# Fitting a minibinder to a mercury resistance regulator

How can a small protein cover a surface where greasy side chains lie among polar glutamines? Nonpolar groups favor burial, while amides taken out of water need new hydrogen-bond partners. This is the problem posed by a largely helical site on the mercuric resistance operon regulatory protein from Cyanophyceae.

Target sequence: MLKIGEIAKQVGVAVGTIRYYETLQLIQPSTRGENGYRYYKPQTIQQLQFIRQAQTLGFSLEEIRQILTVYAEGTPPCSLVQTLLNQKIASLEEKLQQIQTFKAQLESYRDRWQQTHPSNGNEVRNLSVNCNHSPNLSAIEREE

Starting 64-residue minibinder: SPEPSWYPLIGMLMLLAIPGAEELSREERRERLIEILRTEYGLPDDEEMRRYVEEALDFYESIQ

The predicted pose of the binder on its target:
């Protein structure tokens, strides 16, 4: 049985992270010794090391829990890992499309702004121009 | 019965994190994994660790 501080040092994680994972049931619950300290089984080191490695690959804690459950029941998790990797790839592809869509929306706004303000030189008159204007507002910003 | 070791699964994930690991031979992947488990995880290079490594290699190949 190991104290939480010993585990934190060995794995390289904060004590608060270990307690957080325990509250999420990702690691086995601690037991209290006669001195009131929290003690963990040595297997907890390996569980924490696995969680860290899986997070480095971009697995969510919920995906990690699925893998932990299958493996703890004695089933090789190979097909689950393959499924989760494919799902992760698909999710990343969707996020890339969302980022590209957002970029295109910003480019469209910039282009509309340039079209509505085609003037060269100092076309900013002594107007009460402010940042609240729509890109398509006519004349209010031009003060002629 | 004893709880299963997590090192075979950790090893499989370590191989997934190495760019180009799929181009390596099984022997080259084995040597990479033994070094990682010895140096980063502090495992002695003994019969038990070698079993973990072989299981990790089997896992890695099964998801390729």
């Amino acid at each position: 049985m190991l104290k939480i501080g010993e585990i934190a040092k060995q794995v390289g994680v904060a004590v608060g992270t270990i307690r957080y994972y325990e509250t999420l049931q990702l690691i086995q619950p601690s037991t209290r010794g006669e001195n009131g300290y929290r003690y963990y089984k040595p297997q907890t080191i390996q569980q924490l090391q696995f969680i860290r490695q899986a997070q480095t690959l971009g697995f969510s804690l919920e995906e990690i829990r699925q893998i932990l459950t299958v493996y703890a029941e004695g089933t090789p998790p190979c097909s689950l890992v393959q499924t989760l990797l494919n799902q992760k790839i698909a999710s990343l592809e969707e996020k890339l499309q969302q980022i590209q869509t957002f970029k295109a929306q910003l480019e469209s706004y910039r282009d509309r702004w340039q079209q509505t303000h085609p003037s060269n030189g100092n076309e900013v008159r002594n107007l009460s121009v402010n940042c609240n204007h729509s890109p398509n507002l006519s004349a209010i910003e031009r003060e002629e | 019965s004893p709880e299963p070791s997590w090192y075979p699964l950790i090893g499989m994930l370590m191989l997934l994190a190495i760019p180009g690991a799929e181009e390596l031979s099984r022997e080259e992947r084995r040597e990479r994994l033994i070094e990682i488990l010895r140096t980063e995880y502090g495992l002695p290079d003994d019969e038990e660790m070698r079993r973990y490594v072989e299981e990790a290699l089997d896992f890695y190949e099964s998801i390729q």

Every structure and outcome here is a prediction, with no binding measurement behind it. Each round alters the parent, meaning the best design so far, and is compared with it. All changes are to the binder, and target residues are identified as such.

## The N-terminal loop and the helices facing the target

Problem 1. What does E3→L/F59→Y, in the N-terminal loop and helix 3, do to the design?

Solution. It ranks far worse, and no reliable pose emerges. Leucine cannot reproduce E3's salt bridge to target K41 or its side-chain hydrogen bond to target Q28. F59, which lies against target Y71 and C78, gains a hydroxyl at the same time, so either change could be responsible.

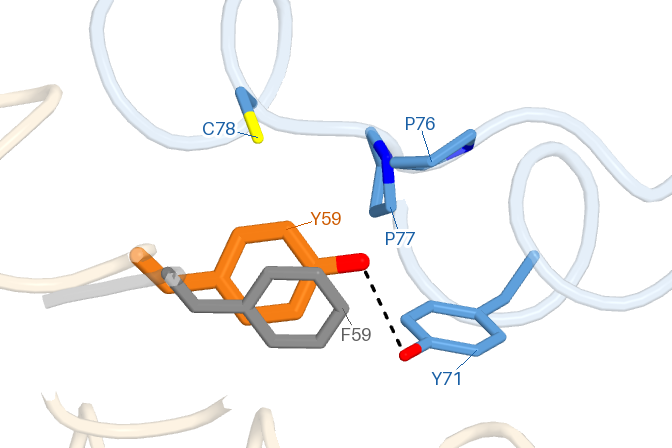
F59→Y beside target Y71, P76, P77 and C78, with the old side chain gray, the new one orange and target residues blue. Dashes in these pictures mark polar contacts in a single prediction; the text goes by what most predictions agree on, which may be fewer bonds.

Problem 2. How does M14→G/S62→A, in helices 1 and 3, fare?

Solution. Predicted binding is much weaker, with no dependable placement. In the parent, M14 touches target Q53 and S62 touches target C78. Glycine removes a side chain and may loosen helix 1, though its effect is not isolated.

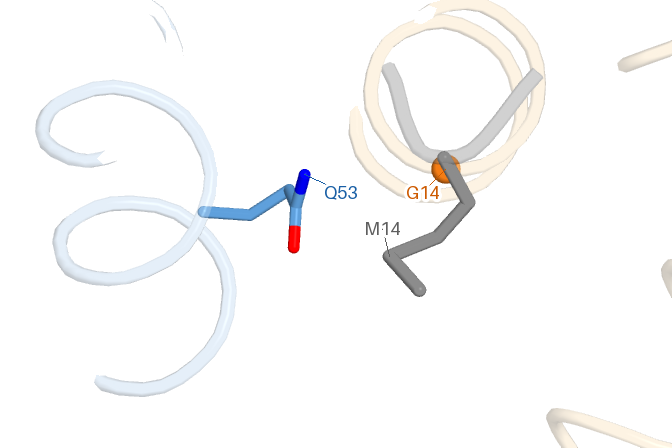
M14→G overlaid on the parent's pose near target Q53.

Problem 3. What follows from W6→N/E55→Y, also in helices 1 and 3?

Solution. The variant comes out far behind, its pose uncertain. W6 nestles among target Q46, Q47, F50, L68 and Y71, whereas E55 has no lasting partner on the target. Putting a small polar residue in the ring's place is the likelier cause.

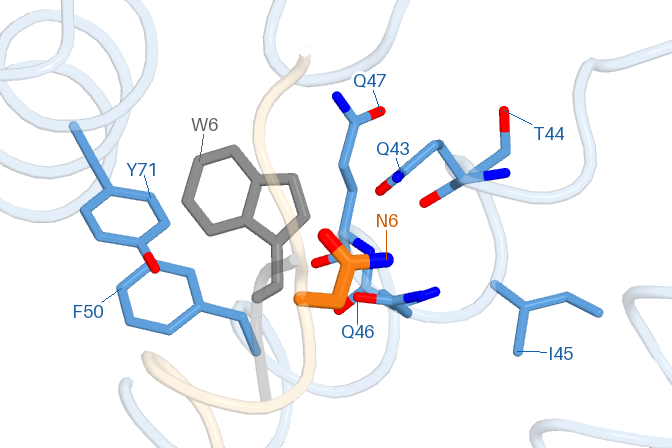
W6→N overlaid on the parent's pose near target Q46, Q47, F50 and Y71.

Problem 4. Does the loop change P4→K alter the ranking?

Solution. The ranking is about level, and the parent stays. Lysine keeps proline's contact with target Y71 and adds a backbone hydrogen bond to target Q43, while binder L16 reaches target L57. These additions bring no clear advantage.

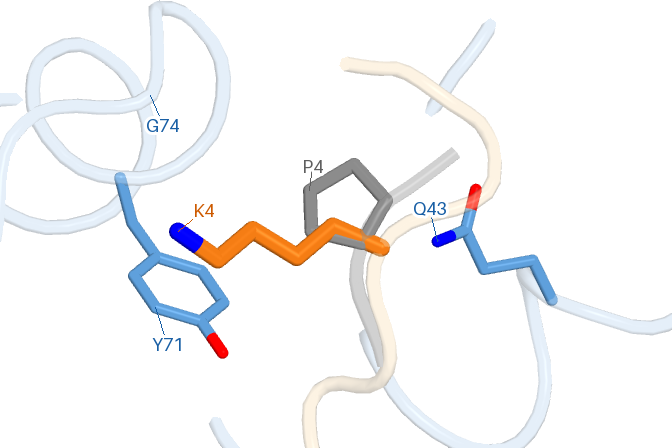
P4→K with target Q43, Y71 and G74.

Problem 5. What happens with Y7→N/M14→Y, both in helix 1?

Solution. The modelled interface deteriorates sharply, leaving no trustworthy pose. Y7 rests on target Q46 and hydrogen-bonds to target Q49. Asparagine may be too short to do both, or a ring at position 14 may fit poorly beside target Q53.

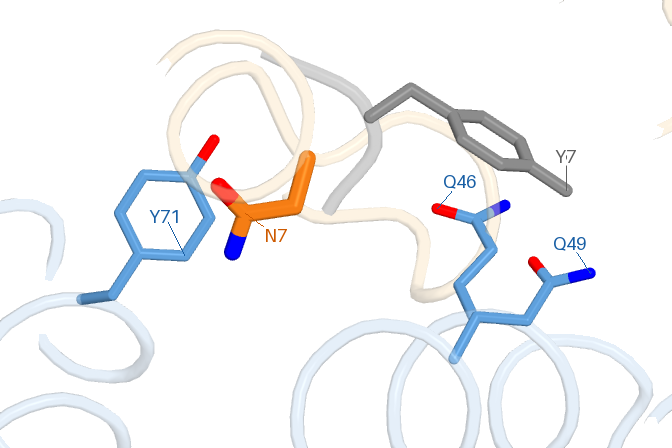
Y7→N overlaid on the parent's pose near target Q46, Q49 and Y71.

Problem 6. How does M14→E perform alone?

Solution. It ranks far worse and cannot be placed with confidence. A charged group replaces the nonpolar side chain beside target Q53. This parent seems to tolerate that poorly, but without a pose the reason stays open.

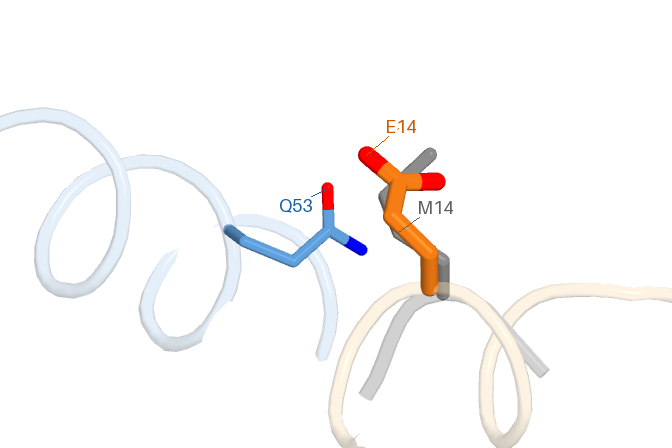
M14→E overlaid on the parent's pose near target Q53.

## Helix 3 and the edges of the site

Problem 7. What is the effect of F59→Y/S62→G in helix 3?

Solution. The modelled interface improves, and this design becomes the parent. Y59 keeps target Y71 and trades target C78 for P76 and P77, prolines whose rings suit an aromatic neighbor. G62 only grazes target C78. Binder M12 gains target P77, and binder I63 gains target V81 and a backbone hydrogen bond to target Q82, although Y7 loses its bond to target Q49. Helix 3 may settle more snugly, but neither change can take sole credit.

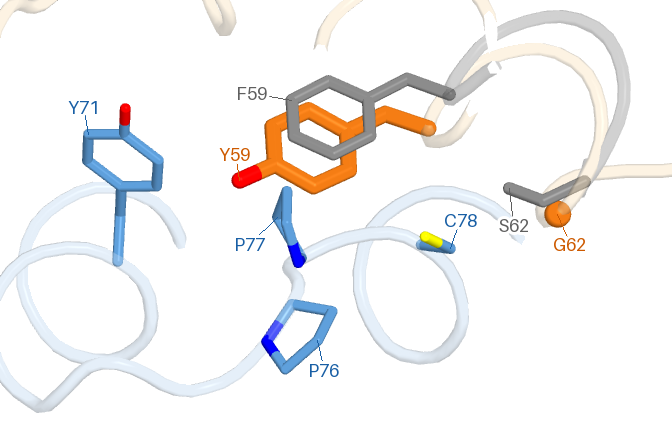
F59→Y/S62→G with target Y71, P76, P77 and C78.

Problem 8. Where does E3→R/Y41→H, in the loop and helix 2, rank?

Solution. It falls far behind in the prediction. Reversing the charge at position 3 removes the salt bridge to target K41, and arginine lies against target Y71 instead. H41 hydrogen-bonds to target Q49, on which tyrosine leans in the parent. Binder M14 and L16 lose target Q53 and L85 respectively, suggesting that helix 1 sits less well.

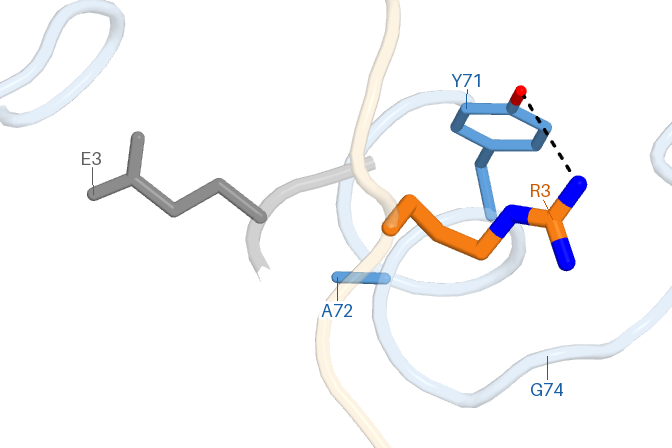
E3→R near target Y71, A72 and G74, with the parent overlaid on the variant's pose.

Problem 9. What does A17→M/G62→K, in helices 1 and 3, bring?

Solution. Predicted binding is weaker. A17 merely brushes target Q53 and L57, while methionine settles against target T56 and L57, and K62 meets target C78. Binder Y7 and Y41 gain hydrogen bonds to target Q49 and Q53 respectively, but M12 loses target P77. The contacts, mostly gains, do not readily explain the result.

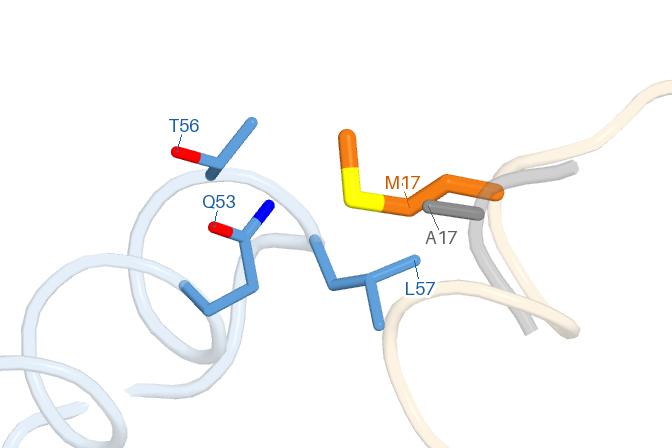
A17→M with target Q53, T56 and L57.

Problem 10. How does E3→S/L9→M, in the loop and helix 1, compare?

Solution. It ranks worse. Serine gives up the salt bridge to target K41, and methionine keeps leucine's contacts with target F50, Y71 and P77 but misses target I67. Binder P4 also loses its backbone hydrogen bond to target Q43. Both the lost charge and the altered side-chain shape could contribute.

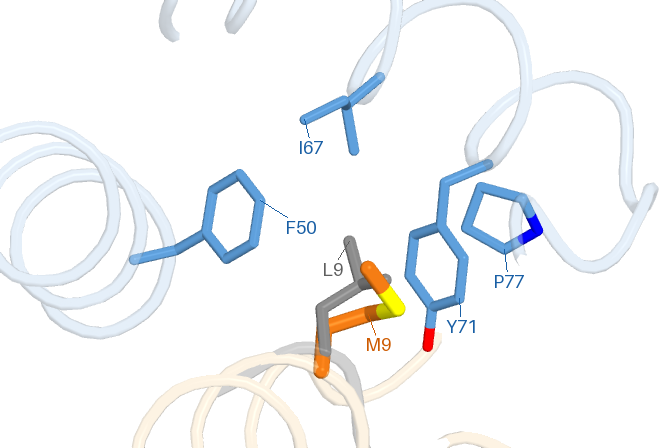
L9→M with target F50, I67, Y71 and P77.

Problem 11. What comes of P4→K/I63→V, near opposite ends of the chain?

Solution. The pair comes out ahead in the prediction and is carried forward. K4 retains the backbone hydrogen bond to target Q43, and now both touches target Y71 and hydrogen-bonds to its backbone. The smaller V63 preserves isoleucine's contacts with target C78, V81 and Q82. Lysine may secure the loop, but it makes little difference alone in round 4, so valine or the newer parent may matter.

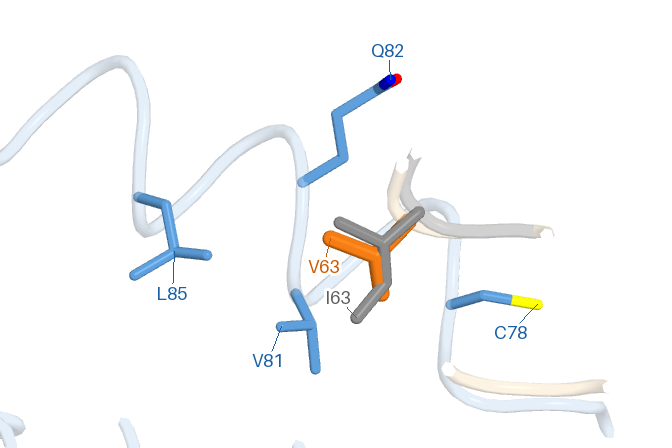
I63→V with target C78, V81, Q82 and L85.

## Helix 1 and the adjoining contact from helix 2

Problem 12. What does M14→E do in the present parent?

Solution. Predicted binding is stronger, and E14 is kept. Glutamate lies against target Q53 just as methionine does, so the contacts offer no explanation. The contrast with round 6 suggests that its effect depends on the intervening changes at positions 4, 59, 62 and 63.

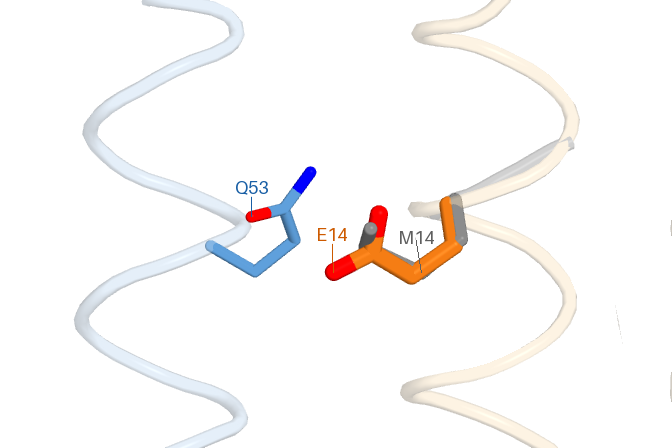
M14→E with target Q53.

Problem 13. How does Y41→Q/V63→M, in helices 2 and 3, turn out?

Solution. The modelled interface deteriorates. M63 keeps valine's partners, while Q41 replaces ring contact with a hydrogen bond to target Q49. Binder E14 gains a bond to target Q53, but Y7 loses its own to target Q49. The new bonds may not compensate for the missing ring, or methionine may fit less neatly.

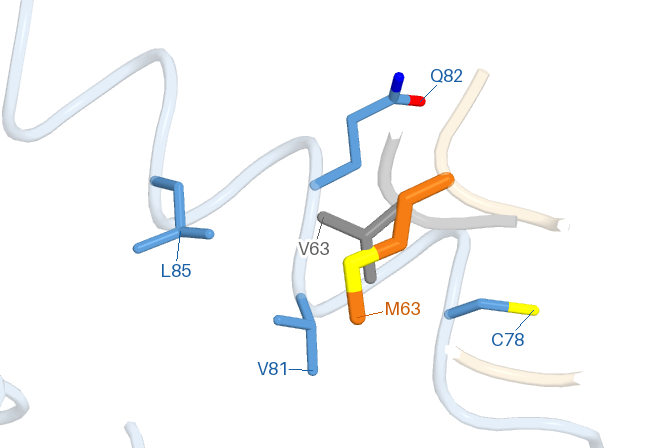
V63→M with target C78, V81, Q82 and L85.

Problem 14. What is the result of W6→L at the start of helix 1?

Solution. The variant ranks better and becomes the parent. Leucine keeps the backbone hydrogen bond to target Q46 and the contacts with target Q46, Q47, L68 and Y71, giving up only target Q43. A compact nonpolar side chain may fit here more easily than tryptophan's broad ring.

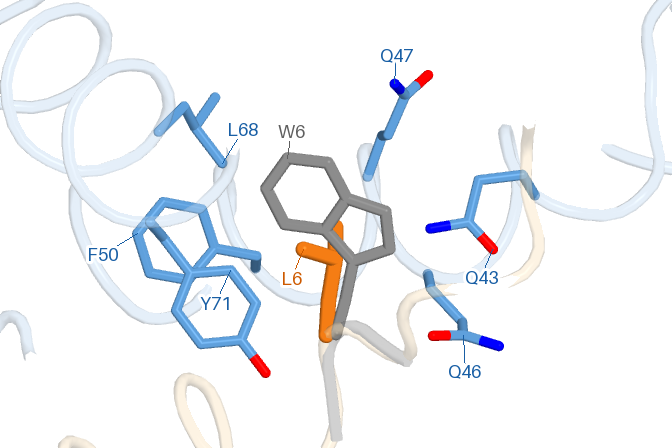
W6→L with target Q43, Q46, Q47, F50, L68 and Y71.

Problem 15. And L16→Y, farther along helix 1?

Solution. Predicted binding is far weaker, with no convincing pose. L16 meets target L85 in a leucine-to-leucine contact, which probably cannot accommodate a bulkier ring with a polar tip.

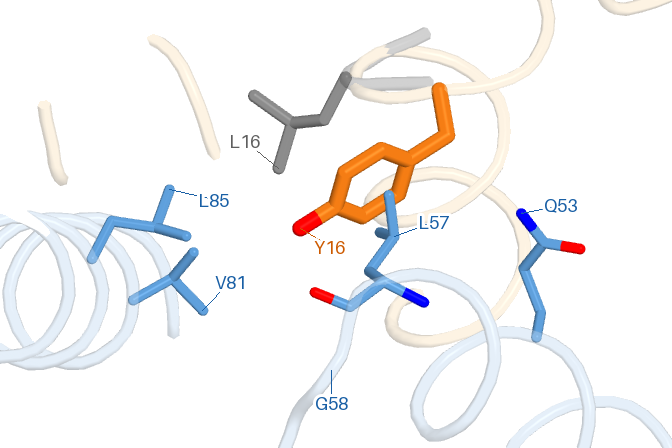
L16→Y overlaid on the parent's pose near target L57, V81 and L85.

Problem 16. What happens with L16→T/Y41→P, in helices 1 and 2?

Solution. The design ranks far worse and finds no reliable placement. Threonine offers target L85 less nonpolar surface than leucine does. Proline removes the ring beside target Q49 and may distort helix 2. Either change could suffice.

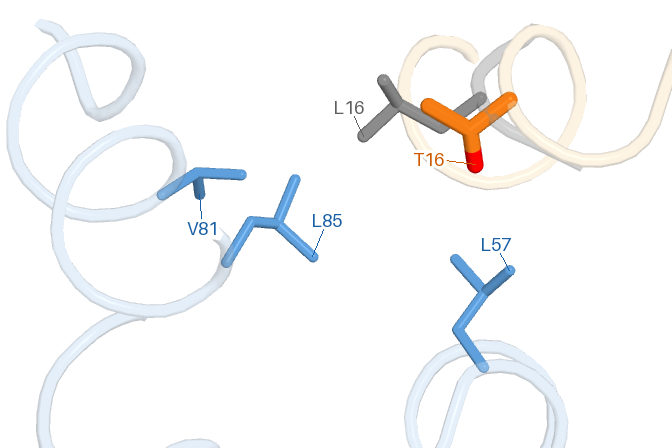
L16→T overlaid on the parent's pose near target L57, V81 and L85.

Problem 17. How does Y41→F in helix 2 affect the design?

Solution. The modelled interface deteriorates greatly. The pose shifts, and where tyrosine rests on target Q49, phenylalanine makes no consistent target contact. Only a hydroxyl is removed, so that group seems to help hold the arrangement, though it forms no steady hydrogen bond to the target in the parent.

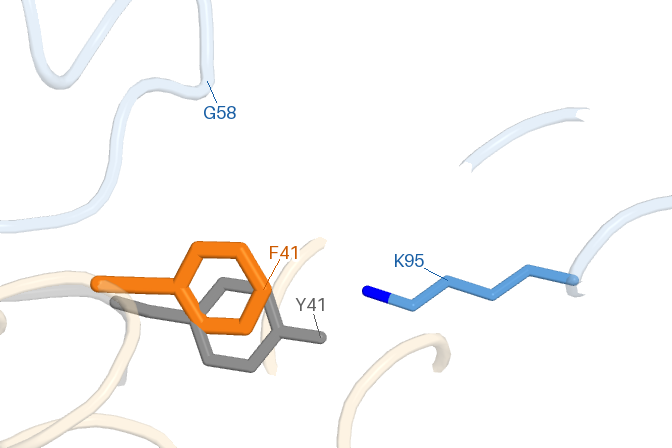
Y41→F with target G58 and K95, the parent overlaid on the variant's pose.

## The whole interface

The best design is that of round 14, carrying P4→K/W6→L/M14→E/F59→Y/S62→G/I63→V. It ranks far better than the start, and its interface is predicted with confidence.

Final sequence: SPEKSLYPLIGMLELLAIPGAEELSREERRERLIEILRTEYGLPDDEEMRRYVEEALDYYEGVQ

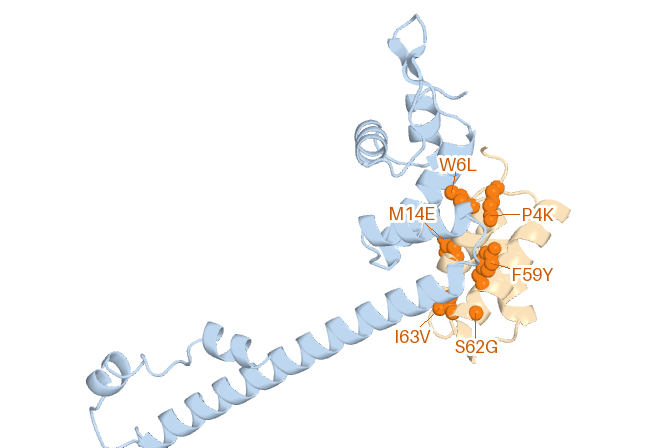
The final complex, with the target pale blue, the binder pale orange and side chains that differ from the start as orange spheres.

The predictions favor a nonpolar face on helix 1, where binder L6, L9, I10, M12, L13 and L16 cover a patch including target F50, L57, I67, L68, Y71, P77, V81 and L85. Single changes support leucine over tryptophan at position 6 and over tyrosine at 16, while positions 10, 12 and 13 are untested. Around this face, binder residues 4 to 7 supply hydrogen bonds to target Q43, Q46, Q49 and Y71, and tyrosine is preferred at binder position 41. On helix 3, the favored combination is Y59 against the target's prolines, glycine at 62 and valine at 63.

The predictions disfavor replacing binder L16 or Y41. Variants that replace E3, put asparagine at 6 or 7, or enlarge 17 and 62 also fall behind, though only paired changes test these. Glutamate at 14 is favored only in the later parent, so each change is best judged in the design that will carry it.